Researcher: The target is a DUF1801 domain-containing protein from Burkholderiales: MPATYAAIKRAVIDVVDDFASKDDVVDNYKPSGGKLYDAKTKLITLYINDPVLAMMPIRFNKALRKVAGSGWKNVGSLDLMKKKTIGDLIKLACSAAKVTVSAGEPT

The starting nanobody, numbered sequentially, is: QVQLVESGGGLVQPGRSLRLSCAASGYTVSRYPMAWYRQAPGKQRELVASIFKSGFTTYADSVKGRFTISRDNGKNTVYLQMNSLKPEDTAVYYCNVGFTNYWGQGTQVTVSS

The predicted pose of the binder on its target:
């Protein structure tokens, strides 16, 4: 079964929540905007800086492989350390899963 | 502010074990990533082990298979079980919350014959 944007997004948000020094990122992610988290949220505001991103590959790849399947191409520390927002991580994951992002799918 | 109190260090012979404790106040340890770092004389502080909110753990290559990070949410405490200690493990060990620049006094571990 092909991976979906929604499944990839949710897996990315689960990983972000795991690494964030903020409470309840999963429960407060609102793609429609507002004062909560969305695709434009900067990772640094969650205390996810480059050293933290460098530790993420094992957890990130494990989570994304579950939803993207055997076609998933692992990402490394350097791929992750370039990213600035939650949306950047979603975009990276979609690219690695060969999932095309539609116009109404925030990244 | 956050208070982190490390304990459990000491002088031990190579091959022995120690268990370090990190008692935290001002937050709930299960709601943040927690980590152990160490700093040997003349060296930079290095990450040793991390435990994340989901229970996912990471280890420095030099300690994999010998050290185990764990968390007791009822006691609001994080542990580092250090087995098969080597002289190279000699350092001050620090607990850290959320990979911030917030450090306690640390606890000295000395592994020597």
């Amino acid at each position: 079964m092909p991976a979906t944007y929604a499944a990839i997004k949710r897996a990315v948000i689960d990983v972000v929540d795991d690494f964030a020094s903020k409470d309840d990122v999963v429960d407060n992610y609102k793609p429609s905007g507002g004062k909560l988290y969305d695709a434009k949220t900067k990772l640094i505001t969650l205390y996810i800086n480059d050293p933290v991103l460098a530790m993420m590959p094992i957890r990130f790849n494990k989570a994304l492989r579950k939803v993207a399947g055997s076609g998933w191409k692992n990402v490394g520390s350097l791929d992750l350390m370039k990213k600035k927002t939650i949306g950047d991580l979603i975009k990276l994951a979609c690219s690695a899963a060969k999932v095309t992002v539609s116009a109404g799918e925030p990244t | 502010q956050v208070q982190l109190v490390e304990s459990g260090g000491g002088l031990v012979q190579p091959g022995r074990s120690l268990r370090l404790s990190c008692a935290a106040s001002g937050y709930t340890v299960s709601r943040y990533p927690m980590a152990w770092y160490r700093q040997a004389p003349g060296k930079q502080r290095e990450l040793v082990a991390s435990i994340f909110k989901s229970g996912f753990t990471t280890y420095a290559d030099s300690v994999k298979g010998r050290f185990t990070i764990s968390r007791d949410n009822g006691k609001n405490t994080v542990y580092l079980q250090m087995n098969s200690l080597k002289p190279e493990d000699t350092a001050v060990y620090y607990c850290n919350v959320g990979f911030t620049n917030y450090w306690g006094q640390g606890t000295q571990v000395t592994v020597s014959s």

All structures and effects of edits here come from computer predictions, not measurements.

The first mutant is Y32→T/F52→G. In the binder's CDR1, Y32 rests on target S21; in CDR2, F52 lies against target D18 and F19. True or false: this is predicted to favor binding.

Modeller: False; predicted binding falls. T32 still meets target S21, but G52 only grazes D18, and binder G98 loses its backbone hydrogen bond to S21. Removing the ring may leave a gap, though either edit could contribute.

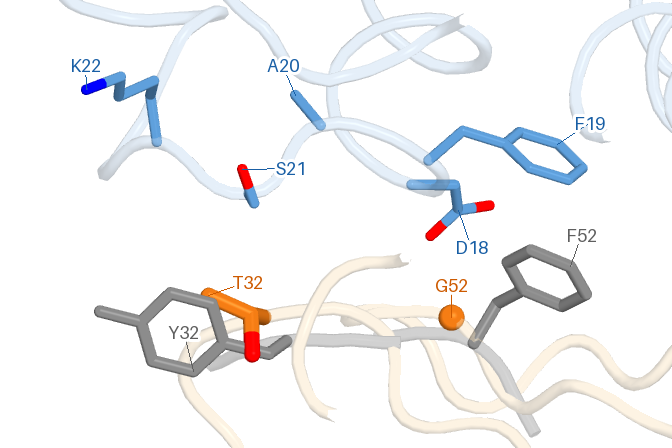
Y32→T/F52→G near target D18, F19 and S21, with old side chains gray, new ones orange and target residues blue. Dashes in these pictures mark polar contacts in a single prediction; the text counts only contacts that most of the models share.

Researcher: F52→W/G98→R enlarges that ring and replaces the CDR3 glycine bonded to target S21. Is predicted binding preserved, improved or reduced?

Modeller: Greatly reduced. No reliable pose emerges, so crowding by the larger side chains is only a guess.

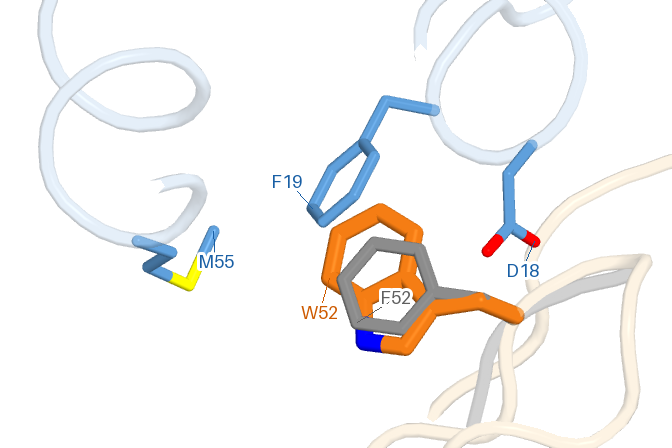
F52→W beside target D18, F19 and M55.

Researcher: In S54→G/F99→R, the CDR2 serine hydrogen-bonds to target D18, and the CDR3 phenylalanine sits on target V52 and M55. Is this computed to be neutral?

Modeller: No, it's very detrimental, and the binder's placement becomes uncertain. Losing a hydroxyl and putting charge on a hydrophobic patch could each hurt.

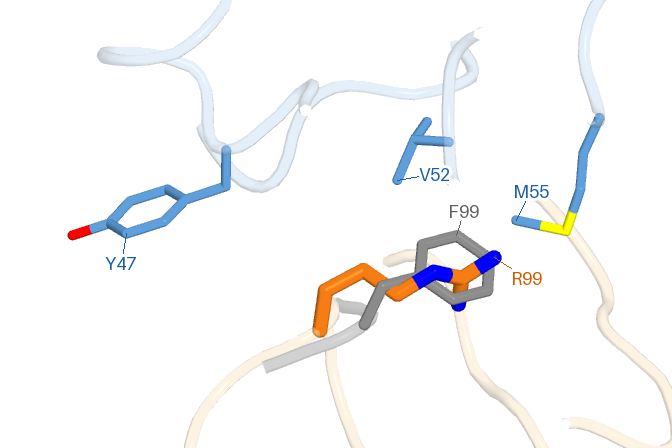
F99→R near target Y47, V52 and M55.

Researcher: F52→L alone replaces the ring against target D18 and F19. Which direction does modelled binding move?

Modeller: Upward, making this the current lead. L52 keeps those neighbors and adds target R59, although binder P33 leaves target A20. A smaller, branched hydrophobe probably fits the space better.

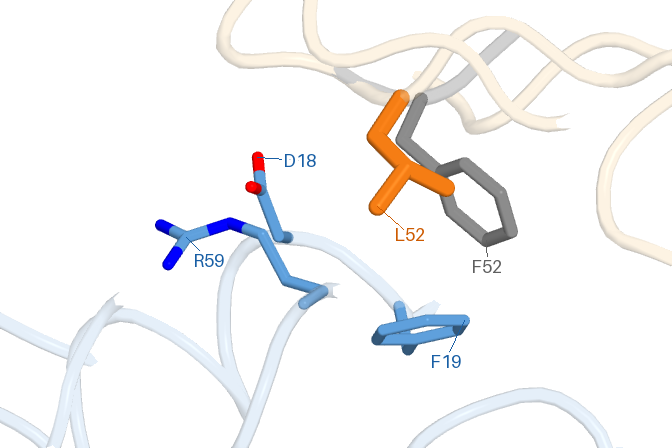
F52→L among target D18, F19 and R59.

Researcher: In the current lead, G98 only brushes target S21. Would G98→R alone be worth keeping?

Modeller: No, predicted binding declines steeply, with no dependable pose. In this setting, arginine may be hard to accommodate.

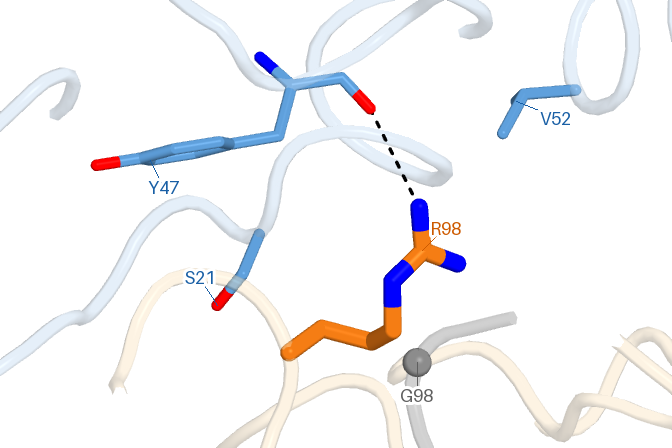
G98→R near target S21, Y47 and V52.

Researcher: Y32→R/G98→R replaces two residues that border target S21. True or false: the predictions favor it over the current lead.

Modeller: False; they strongly disfavor it, and the docking is unresolved. The second arginine offers no rescue for G98→R.

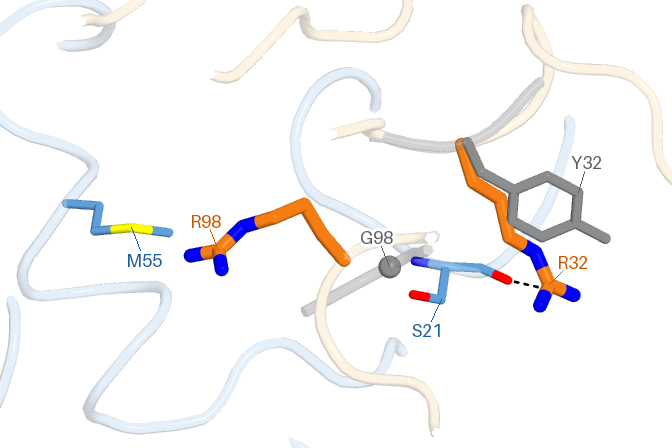
Y32→R/G98→R near target S21 and M55.

Researcher: L52→Y/F56→L changes the leucine on target D18, F19 and R59, and a CDR2 ring on target I58, R59 and K62. Is expected binding preserved, improved or reduced?

Modeller: Sharply reduced, without a trustworthy pose. Tyrosine may be too bulky, or leucine may cover too little of the target helix.

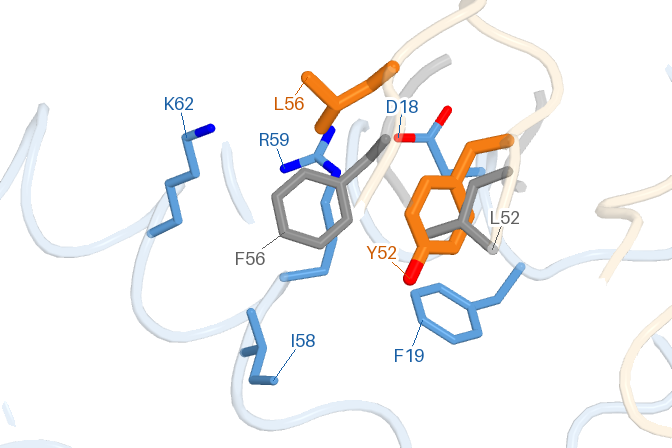
L52→Y/F56→L beside target D18, F19, I58, R59 and K62.

Researcher: R31→N/L52→M alters the same leucine and a CDR1 arginine in slight contact with target D23. Is that neutral in the model?

Modeller: No, it's highly detrimental. The pose shifts, N31 has no stable partner, and M52 keeps target D18 and F19 but misses R59. Binder K53 also loses its bond to the target K22 backbone. Leucine's shape may matter, but the edits can't be separated.

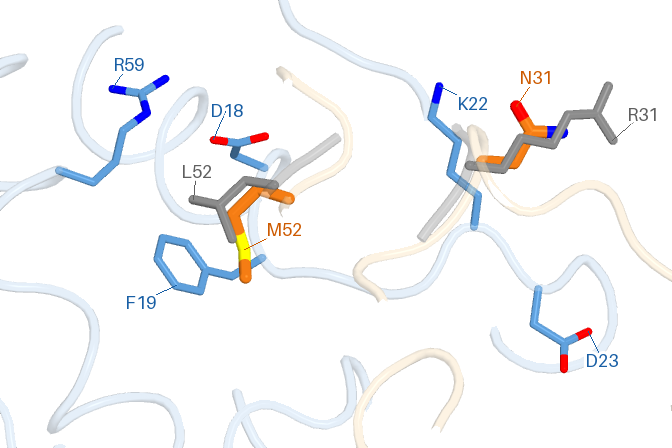
R31→N/L52→M near target D18, F19, D23 and R59.

Researcher: Next is K53→V/S54→Y. In CDR2, K53 forms a salt bridge with target D17 and hydrogen-bonds to the backbone of D17, A20 and K22; both residues bond to target D18. Which way does predicted binding go?

Modeller: Far downward, with no convincing pose. Valine cannot supply lysine's charge or reach, and tyrosine is much larger than serine, so the polar network probably unravels.

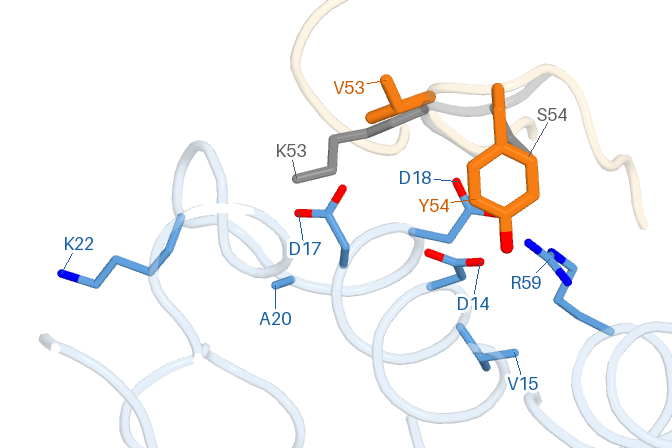
K53→V/S54→Y laid onto the earlier design's pose, near target D17, D18, A20 and K22.

Researcher: R31→N/S54→H replaces the arginine skimming target D23 and the serine bonded to target D18. Would it be worth adopting?

Modeller: No, computed binding drops heavily. N31 finds no lasting contact. H54 still hydrogen-bonds to target D18, but the backbone bonds from binder 53 and 54 to D18 disappear. Histidine may push this loop out of position.

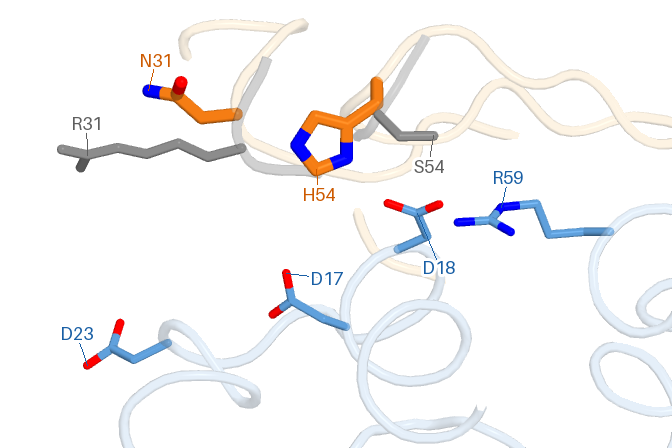
R31→N/S54→H near target D17, D18, D23 and R59.

Researcher: For Y32→T/F99→M, the tyrosine rests on target S21, and the phenylalanine now covers target F19, V52 and M55. True or false: binding is expected to benefit.

Modeller: False; it is expected to suffer badly. T32 gains a hydrogen bond to target S21, but M99 leaves the hydrophobic patch for target Y47. That lost coverage is a plausible cause.

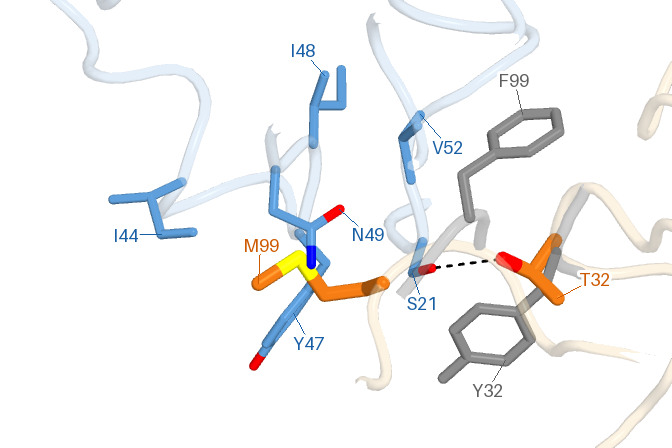
Y32→T/F99→M near target S21, Y47 and V52, with the old binder laid onto the new pose.

Researcher: R31→K/S54→V revisits the residues at target D23 and D18. Is modelled binding preserved, improved or reduced?

Modeller: Much reduced. K31 makes no consistent contact, V54 touches target D18 without hydrogen bonding, and binder K53 loses its backbone bond there too. Aspartate likely suits a small polar partner better.

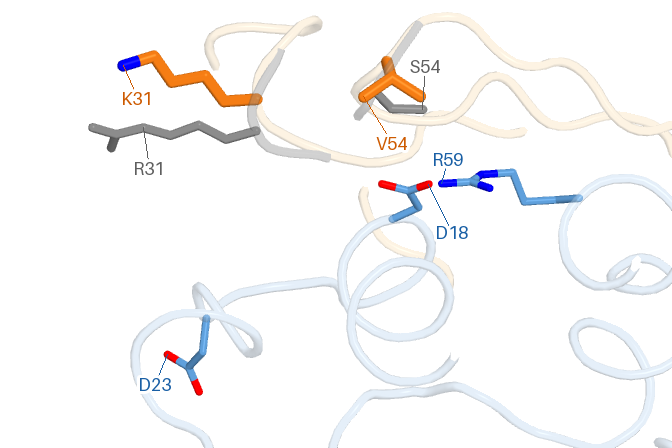
R31→K/S54→V near target D18, D23 and R59.

Researcher: F56→I/G98→R replaces the ring on target I58, R59 and K62, and the glycine grazing target S21. Is the predicted effect neutral?

Modeller: No, it's severely detrimental, with no settled pose. G98→R does this alone, so we learn little about isoleucine.

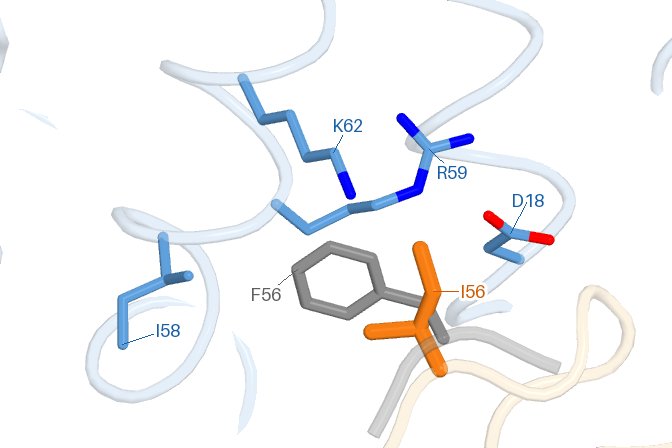
F56→I beside target I58, R59 and K62.

Researcher: S50→I/G98→R pairs that glycine edit with one at a CDR2 serine lacking any regular target contact. Which direction does computed binding move?

Modeller: Upward, and this becomes the current lead. The pose shifts and I50 settles on target M55. R98 forms a salt bridge with target D27, bonds to the A20 backbone and lies along K22, V26 and Y47. Binder T58 gains a bond to the target M55 backbone, while binder K53 gives up some backbone bonds.

Since G98→R alone does poorly, S50→I makes the difference here. Its hydrophobic contact may support a pose with room for arginine.

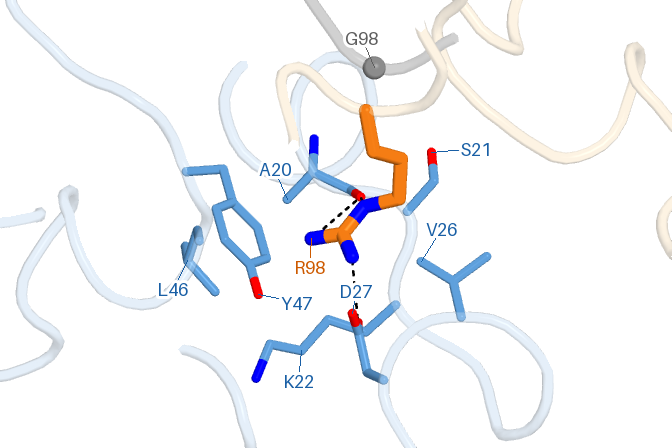
G98→R among target A20, K22, V26, D27 and Y47.

Researcher: Y32→H/R98→N replaces that arginine, with its bridge to target D27, and the tyrosine, which now bonds to target D23 and touches V26. Is it worth keeping?

Modeller: Yes, predicted binding improves, so it becomes the current lead. H32 and N98 both hydrogen-bond to target S21, and binder R31 gains a backbone bond with target K22, despite their like charges. Compact polar side chains may fit this loop better, though neither edit earns the credit alone.

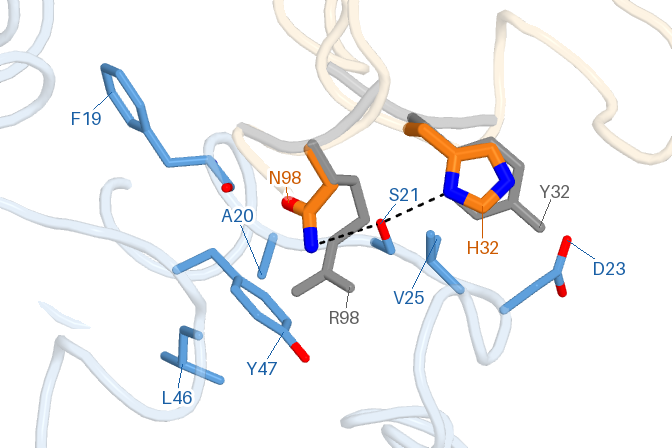
Y32→H/R98→N near target A20, S21, D23 and Y47.

Researcher: In P33→R/L52→V, the CDR1 proline sits on target F19 and A20, and the leucine on target D18, F19 and R59. True or false: this favors predicted binding.

Modeller: False; it falls a long way. R33 hydrogen-bonds to target S21 and the backbone of F19 and Y47, but V52 misses target R59, and binder R31 leaves target K22. Losing proline's rigidity or leucine's reach may outweigh the new bonds.

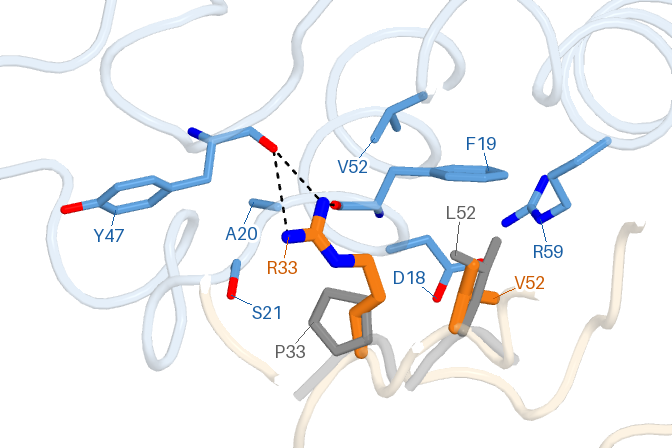
P33→R/L52→V near target F19, A20, S21, Y47 and R59.

Researcher: Which design comes out best overall?

Modeller: The one carrying Y32→H/S50→I/F52→L/G98→N. It has a confidently modelled interface and far better predicted binding than the start: QVQLVESGGGLVQPGRSLRLSCAASGYTVSRHPMAWYRQAPGKQRELVAIILKSGFTTYADSVKGRFTISRDNGKNTVYLQMNSLKPEDTAVYYCNVNFTNYWGQGTQVTVSS

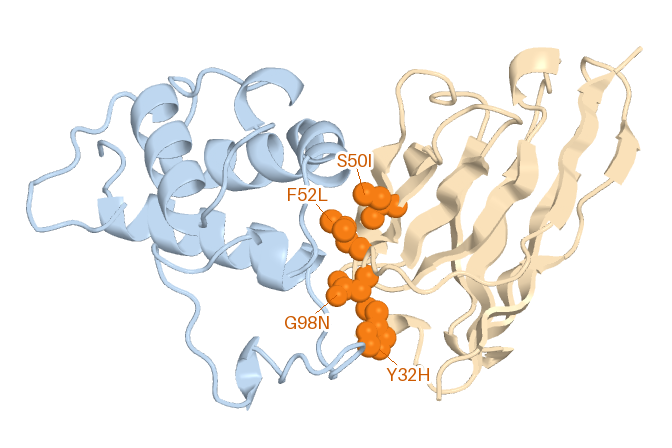
The final complex, target pale blue and binder pale orange, with side chains changed from the start as orange spheres.

Researcher: What does this target want from a binder?

Modeller: The predictions favor hydrophobic cover over its helices: binder L47 and I50 on target M55, L52 on target F19 and R59, F56 on target I58 and R59, and F99 on target F19, Y47 and V52.

Beside that, they favor well-placed polar groups: binder K53 at target D17, a small S54 at D18, R31 at D23, and H32 and N98 at S21, with binder P33 resting on F19 and A20.

They disfavor arginine at binder 98 without I50, and mutants that replace L52, P33, the K53–S54 pair or F99, although those warnings rest on paired edits. Extra hydrogen bonds offer no predicted guarantee when neighboring contacts are lost.